A proline on a helix of the target offers its small, nonpolar ring to the binder, with several lysines nearby. That target is a MobA-like NTP transferase domain-containing protein from Bacillaceae, and facing it is a three-helix minibinder of 65 residues.

Here is the target: MKGGIIAILLAAGKSSRMGINKLALPLGEATIGASALQKALNSNLDHILVVHRESDSLKWMGNEFFQPNVKNQWTAVICEEADLGQAHSLSCGLRFAIKMKPKGVMVLLADQPYLAEAIINDLISQYESQLPSDHPISFIASRLQEIPRPPILFSPKTFPEILKLKGDEGARQLFRNQSVLDGIFVDYENSQDFFDIDTKDDYQRVKGEVKS

And here is the starting binder: MSEEDKKEYLELYDELEELYEEYEKKNGDELDYFLMYVIIYIIRDNPEKRKKIKELIKEVRKAFK

Folding the sequences together gives this model.
Amino acid sequence: MKGGIIAILLAAGKSSRMGINKLALPLGEATIGASALQKALNSNLDHILVVHRESDSLKWMGNEFFQPNVKNQWTAVICEEADLGQAHSLSCGLRFAIKMKPKGVMVLLADQPYLAEAIINDLISQYESQLPSDHPISFIASRLQEIPRPPILFSPKTFPEILKLKGDEGARQLFRNQSVLDGIFVDYENSQDFFDIDTKDDYQRVKGEVKS
Amino acid sequence: MSEEDKKEYLELYDELEELYEEYEKKNGDELDYFLMYVIIYIIRDNPEKRKKIKELIKEVRKAFK
Repeated sequence: MKGGIIAILLAAGKSSRMGINKLALPLGEATIGASALQKALNSNLDHILVVHRESDSLKWMGNEFFQPNVKNQWTAVICEEADLGQAHSLSCGLRFAIKMKPKGVMVLLADQPYLAEAIINDLISQYESQLPSDHPISFIASRLQEIPRPPILFSPKTFPEILKLKGDEGARQLFRNQSVLDGIFVDYENSQDFFDIDTKDDYQRVKGEVKS
Repeated sequence: MSEEDKKEYLELYDELEELYEEYEKKNGDELDYFLMYVIIYIIRDNPEKRKKIKELIKEVRKAFK
């Protein structure tokens, strides 16, 4: 099938809480951003759109991602509107993904470096298994402790709703409003898989765990 | 949104998507589906606009002959 399952990896977030590009911060043998991208590349996703600010040189990536056999699995998407909020970064990625005629789009966060590829693959498998049905679901979303969060896999029927988001709204906002969206939530138990690095304290905590 | 509104909205989504696919197949061109999704968003909560789009689809299909 053309396009397949395309990921939108959101890498254009403001670093205001940390004062620097947090995706470039070291994490183990890589960076926060490189760790997240590598997990997505190791998954059953068909292509990865890395949505980033024009000012981000993508220094947080290593040379390995630019080798021809890896580079053909991802695309850099510059979002000039990233300063207007996360909804605009998501729309930048979605506009690009739409050209690929995807059967689904998965939203991923570049500041979730510990997300297990098994979670990504589980959502893809469940989504694809029901696509031939008479009434396909519009989304399948990860849920941790009753709170939906990325990764979230959206069918094309949700794209108008996603394009409606404004400002700093994220994909999770689609679940707070009554809508035409019918989907399922998959409960996961390990909170460490979903840990996002937002503050200097968050980073020091994970850096200490890896070193100690 | 009522169940009838939701059904009509989703049917219009399918009709627009089919129209785009038919055009691409017939002409060998690729269309930008972004505009299609924007149109669908605009009509979602507006019954009057949904009615107008339904009529427009019929006119466009006549022109495909």

Every structure here, and the effect of every swap, is inferred from a computer prediction rather than measured.

Our proline is Pro160. At the start, the binder's second helix lays Tyr37, Ile40 and Tyr41 against it, while the first helix reaches the target's Lys101, Lys157 and Val180.

## Trial 1: positions 41 and 43

Do Y41G and I43A make a better binder than the starting design? Yes, the prediction is a far better one. Both sit in the second helix. The binder's Tyr41 rests against the target's Pro160 and Lys164, whereas Gly41 hydrogen-bonds to Lys164 through its backbone. Removing the ring may let the helix settle closer. Position 43 has no lasting contact before or after, so glycine is the likelier cause, though the swaps are not tested apart. Both carry forward.

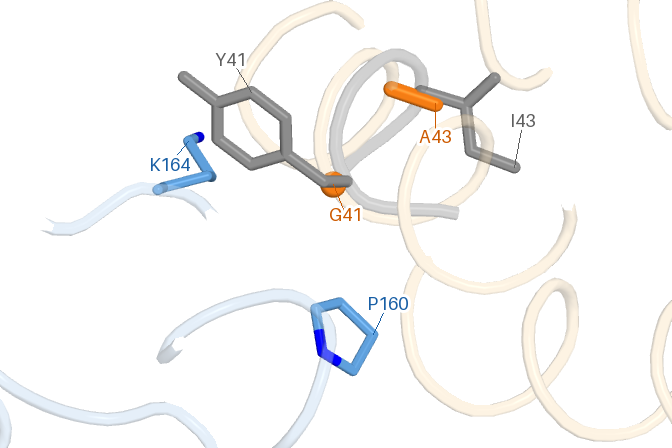
Y41G and I43A, with old side chains in gray, new ones in orange, and the target's Pro160 and Lys164 in blue. Here and below, any dashes link polar atoms that lie close in one sampled model; a bond that most other predictions lack is treated as absent in the text.

## Trial 2: positions 10 and 49

Do L10W and K49L sacrifice predicted binding strength? No, it improves. In the binder's first helix, Leu10 touches only the target's Leu181, while Trp10 spans Lys157, Val180 and Leu181. The broad indole ring plausibly covers more nonpolar surface. The binder's Tyr13 stops packing against the target's Pro156, and position 49, in the third helix, makes no steady contact either way. The gain belongs to the pair, and both join the best design so far.

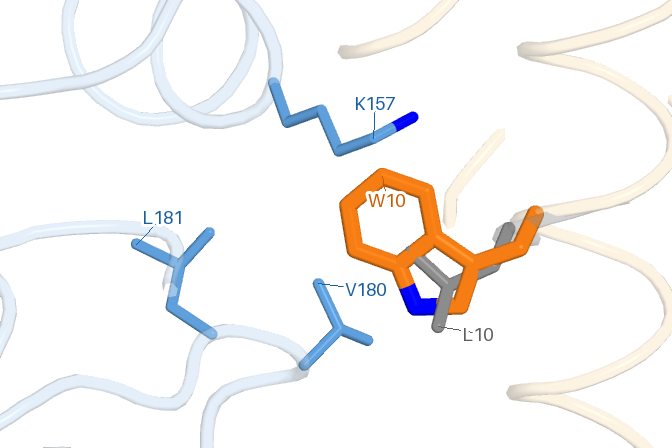
L10W beside the target's Lys157, Val180 and Leu181.

## Trial 3: positions 31 and 40

Do L31A and I40M favour binding or disfavour it? They are predicted to disfavour it strongly, and both are dropped. The binder's Leu31, in a loop, only grazes the target's Lys101, while Ile40 sits against Pro160. The variant cannot be placed on the target with confidence, so we have no new contacts to read. Flexible methionine may fit the proline less well, or alanine may leave the loop poorly supported.

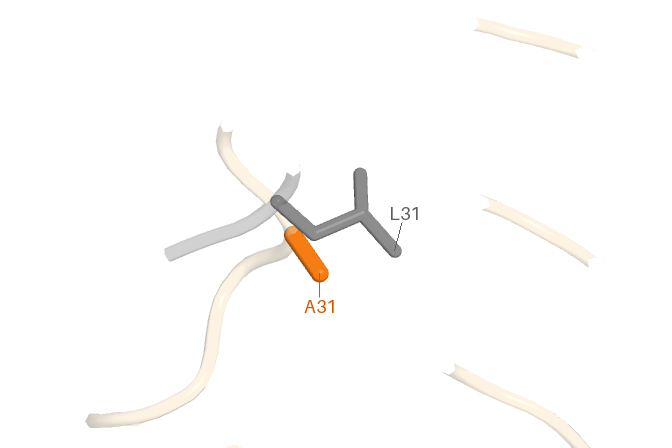
L31A laid onto the earlier design's pose, with no target residue near enough to draw.

## Trial 4: positions 13 and 24

With Y13F and E24K, is binding expected to be tighter than in the best design so far? No, much less tight, so neither first-helix swap stays. The binder's Phe13 still lies against the target's Lys157 and Pro160, but without tyrosine's hydroxyl it loses the hydrogen bond to the Pro156 backbone. At binder position 24, a salt bridge to the target's Lys101 becomes a meeting of two positive charges. The binder's Glu21 and Glu30 pair with that lysine instead, evidently without making up the loss. Either swap could be responsible.

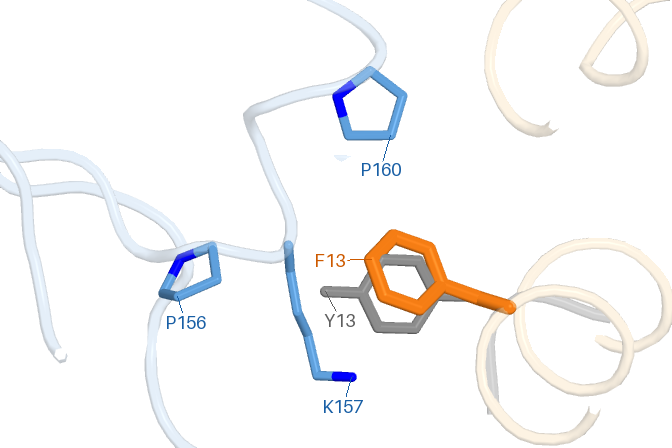
Y13F with the target's Pro156, Lys157 and Pro160.

## Trial 5: positions 30 and 34

Is the version with E30D and F34E a better binder? No, it is predicted to be on par, and we keep the best design so far. In the binder's second helix, Phe34 touches the target's Arg95, Ile98 and Leu163, but Glu34 keeps only Arg95. In the binder's loop, Asp30 forms a salt bridge with the target's Lys101, which Glu30 hardly reaches. A gain may be cancelling a loss, or both may matter little.

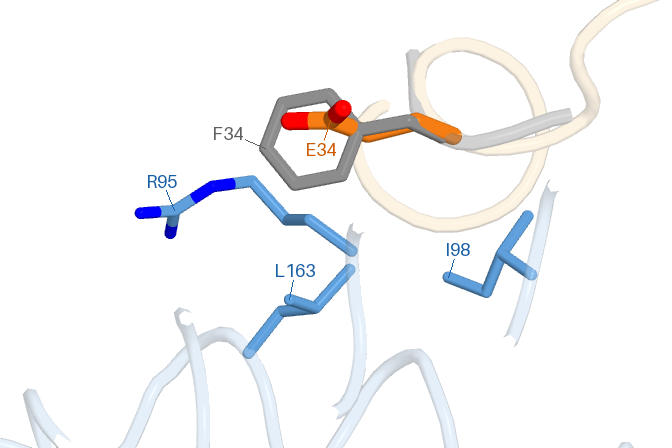
F34E facing the target's Arg95, Ile98 and Leu163.

## Trial 6: positions 33 and 34

Does pairing Y33W with F34E cost binding strength? No, computed strength is preserved, though with no gain the pair is not adopted. In the binder's second helix, Trp33 leans on the target's Lys101 just as Tyr33 does, and either ring can lie along a lysine's carbon chain. The binder's Glu34 again gives up the target's Ile98 and Leu163. With no new salt bridge to compensate, those contacts begin to look dispensable.

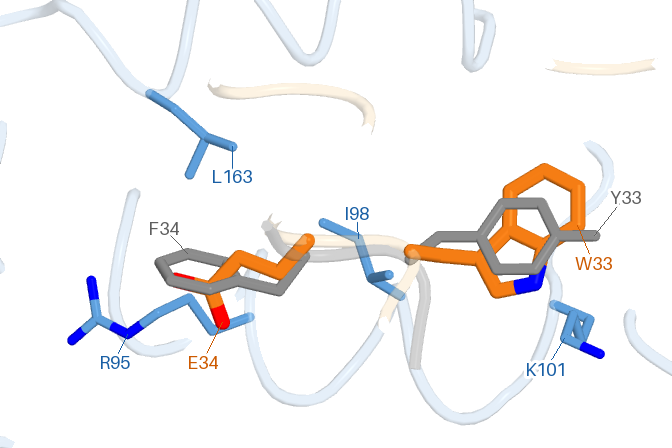
F34E and Y33W with the target's Arg95, Ile98, Lys101 and Leu163.

## Trial 7: positions 34 and 46

Is modelled binding favoured or disfavoured by F34E with N46D? Neither, it seems, and the best design so far stands. This time the binder's Glu34 both touches the target's Arg95 and forms a salt bridge with it, trading nonpolar contact for charge pairing. Position 46, in a binder loop, has no steady partner on the target as asparagine or aspartate.

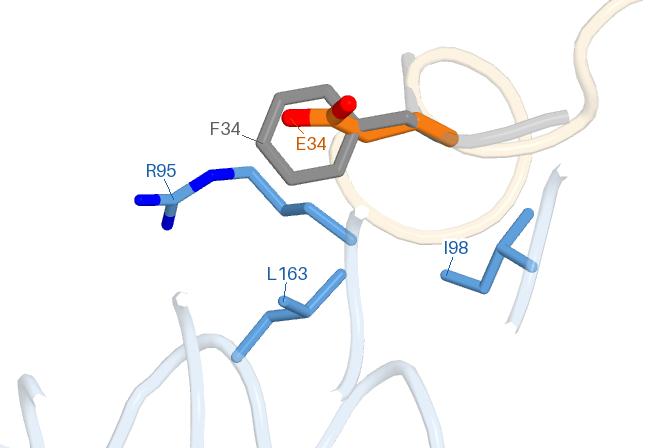
F34E and the target residues Arg95, Ile98 and Leu163.

## Trial 8: positions 34 and 48

Should we expect tighter binding from F34E with E48K? No, the prediction is about as tight, so nothing is carried forward. The binder's Glu34 again pairs with the target's Arg95, and reversing the charge at position 48, in the third helix, creates no lasting contact. Glutamate at 34 has now come out level beside four different swaps, good evidence that this position can do without its ring.

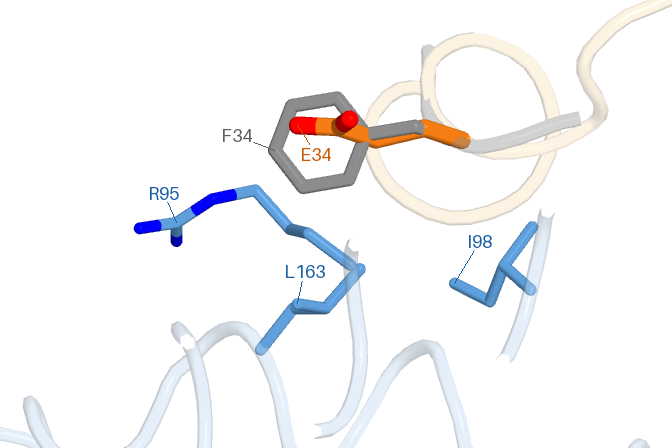
A close view of F34E with the target's Arg95, Ile98 and Leu163.

## Trial 9: positions 30 and 37

Do E30Y and Y37F give a better binder? No, a poorer one is predicted, and we set it aside. The binder's Phe37 keeps all of Tyr37's target partners: Ile98, Pro156, Phe159 and Pro160. The binder's Tyr30 rests against the target's Lys101, which Glu30 only brushes. These contacts do not explain the decline. The missing hydroxyl at 37 might matter, as might the loss of a negative charge near the lysine.

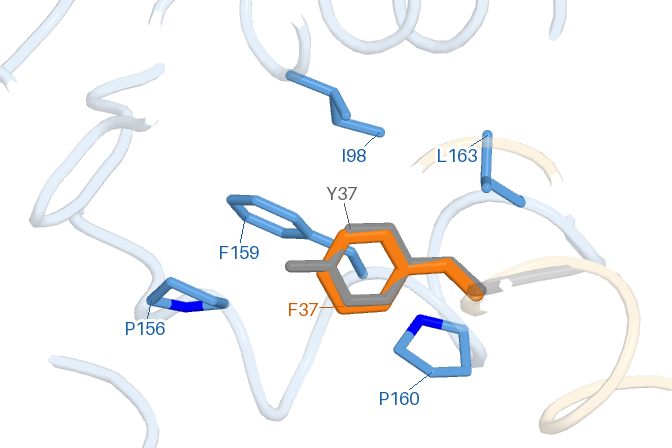
Y37F among the target's Ile98, Pro156, Phe159, Pro160 and Leu163.

## Trial 10: positions 9 and 40

Do Y9T and I40F sacrifice predicted strength? Yes, a great deal, and both are discarded. In the binder's first helix, Tyr9 lies against the target's Val180, a contact the shorter threonine loses. The binder's Phe40 touches the target's Lys157 as well as Pro160, but Tyr13 loses its hydrogen bond to the target's Pro156. Perhaps the larger ring crowds Tyr13, which uses the same patch. We cannot divide the cost between the swaps.

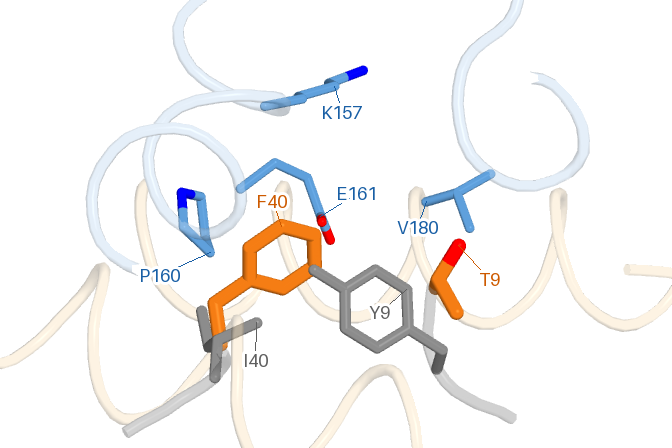
I40F and Y9T with the target's Lys157, Pro160, Glu161 and Val180.

## Trial 11: positions 34 and 41

Do F34Q and G41D work for binding or against it? Heavily against it, in the prediction, so neither is kept. No reliable arrangement of the complex emerges, and we cannot say what replaces the old contacts. Since binder position 34 tolerates glutamate, suspicion falls on Asp41. You might expect it to pair with the target's Lys164, but where Gly41 brings its backbone that close, there may be little room for a side chain.

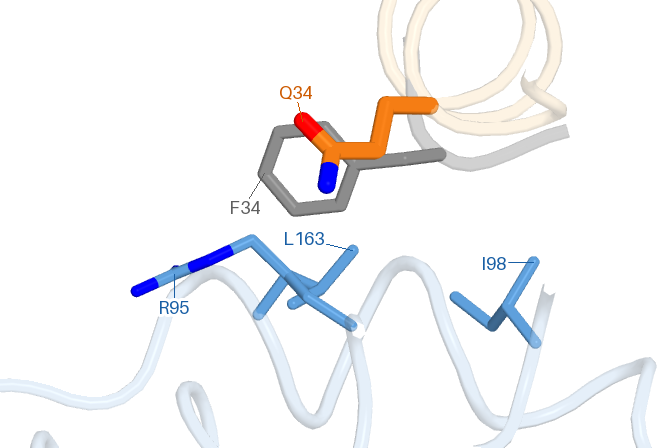
F34Q shown with the target's Arg95, Ile98 and Leu163.

## Trial 12: positions 15 and 40

Does the variant with E15K and I40Y hold the target more tightly? No, it is modelled to bind less tightly, and is dropped. Position 15, in the first helix, has no steady contact either way. The binder's Tyr40, like Phe40, adds the target's Lys157 to Pro160, and again Tyr13 loses its hydrogen bond.

Other contacts shift too. The binder's Trp10 exchanges the target's Val180 for Asp182, its Arg44 reaches Val180, and its Glu17 forms a salt bridge with the target's Lys2. Bulk at 40 may be nudging the whole interface into a poorer fit.

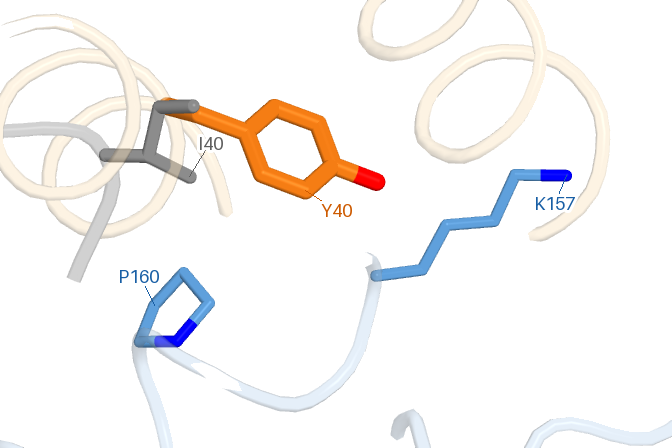
I40Y beside the target's Lys157 and Pro160.

## Trial 13: positions 34 and 40

Is the binder better with F34Q and I40Q? No, it is computed to be poorer, and neither swap stays. The binder's Gln34 retains only the target's Arg95, its Gln40 still touches Pro160, and its Tyr9 gains a hydrogen bond to Glu161. Glutamate at 34 sheds the same contacts at no apparent cost, which points toward position 40. A polar amide is probably a worse partner than isoleucine for a proline ring.

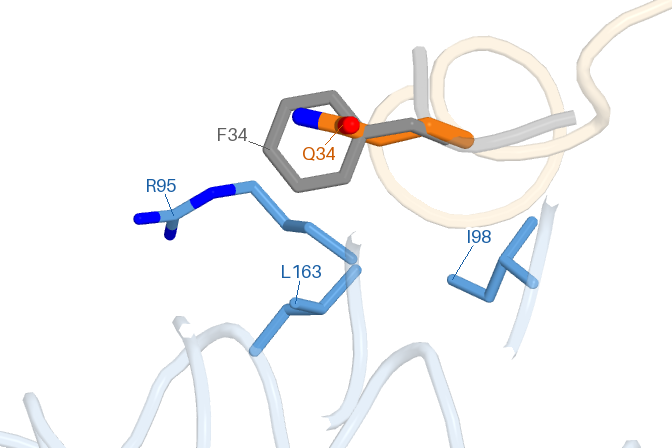
F34Q near the target's Arg95, Ile98 and Leu163.

## Trial 14: positions 32 and 41

Is binding strength given up with D32P and G41P? Yes, predicted strength falls sharply, and the pair is rejected. Beforehand, Asp32 in the binder's loop skims the target's Arg95, Ile98 and Lys99, and Gly41 bonds to Lys164. Afterwards, the binder's placement is too uncertain to read. Proline lacks the backbone hydrogen a helix relies on, so at 41 it could distort the helix as well as fill space. It might also strain the loop at 32.

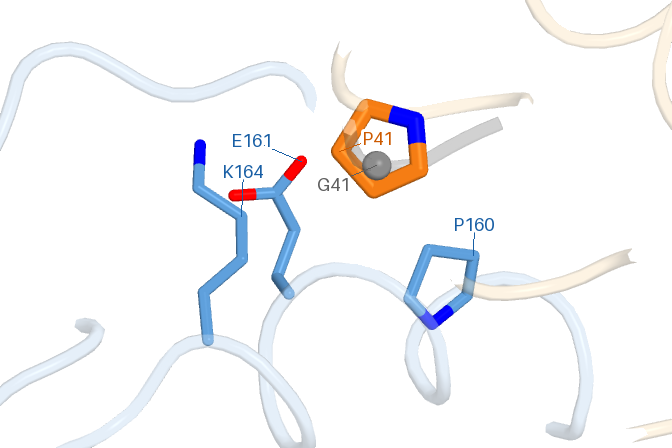
G41P with the target's Pro160, Glu161 and Lys164.

## Trial 15: positions 13 and 44

Do Y13L and R44N favour or disfavour predicted binding? They disfavour it greatly, and are left behind. The binder's Leu13 keeps the target's Lys157, but loses both Pro160 and the hydrogen bond to Pro156. In the second helix, Arg44 lies against the target's Glu161 and forms a salt bridge with it, whereas Asn44 offers only a hydrogen bond. Removing a positive charge near the target's Lys164 apparently does not repay these combined losses.

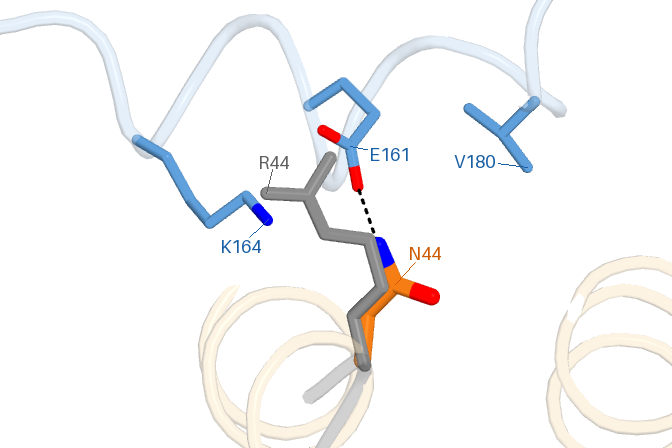
R44N with the target's Glu161, Lys164 and Val180.

## Trial 16: positions 37 and 44

Do Y37L and R44A tighten binding relative to the best design so far? No, it is expected to be much looser, and neither is adopted. The binder's Leu37 holds the target's Ile98, Phe159 and Pro160 but loses Pro156. Its Ala44 scarcely reaches Glu161 or Lys164, and the salt bridge is gone. The binder's Tyr9 gains a hydrogen bond to the target's Lys157 backbone and its Tyr13 settles against Pro156, yet these seem too little to offset the two smaller side chains.

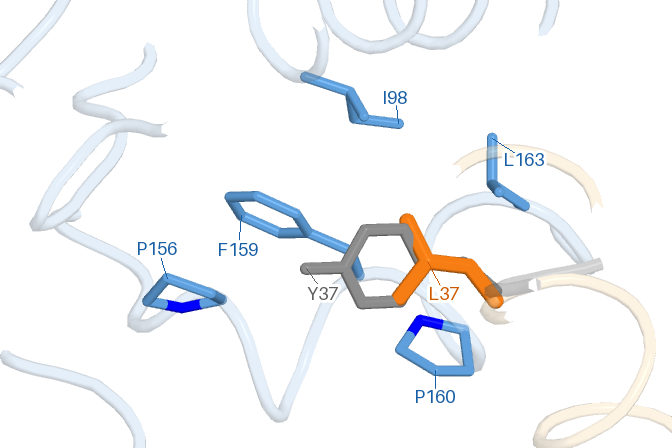
Y37L among the target's Ile98, Pro156, Phe159, Pro160 and Leu163.

## What does this target want?

The best design overall comes from trial 2. It carries L10W, Y41G, I43A and K49L, and is predicted to bind far better than the start, with a confidently modelled interface.

Here is its sequence: MSEEDKKEYWELYDELEELYEEYEKKNGDELDYFLMYVIIGIARDNPELRKKIKELIKEVRKAFK

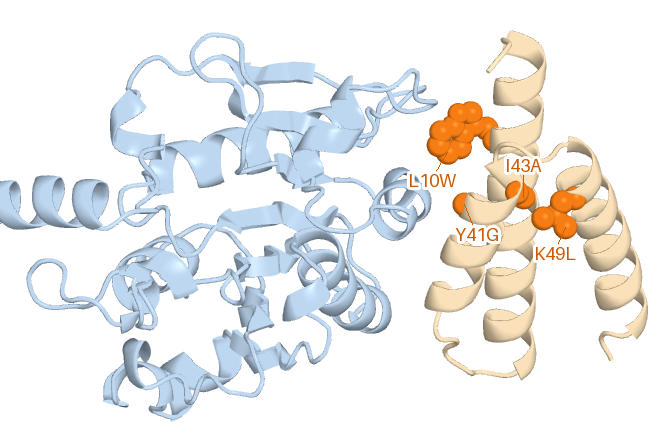
The whole final complex, with the target in pale blue, the binder in pale orange, and side chains that differ from the start as orange spheres.

The predictions favour a close fit around the target's Pro160. On the binder, that means glycine at 41, compact and nonpolar isoleucine at 40, and tyrosines at 37 and 13, the latter bonding to the target's Pro156 backbone. They also favour large aromatic side chains at binder positions 9 and 10, against the target loop holding Val180 and Leu181. Around these, the binder's Asp14, Glu24 and Arg44 meet opposite charges on the target's Lys157, Lys101 and Glu161, respectively. There is latitude at binder position 33, which accepts tryptophan, and at 34, which accepts glutamate.

Because the swaps come in pairs, each single preference remains an inference. With that caution, the predictions argue against aromatic, polar or more flexible replacements at binder position 40, against tyrosine, aspartate or proline at 41, against a positive charge at 24, and against trimming the side chains at 9, 13, 37 and 44.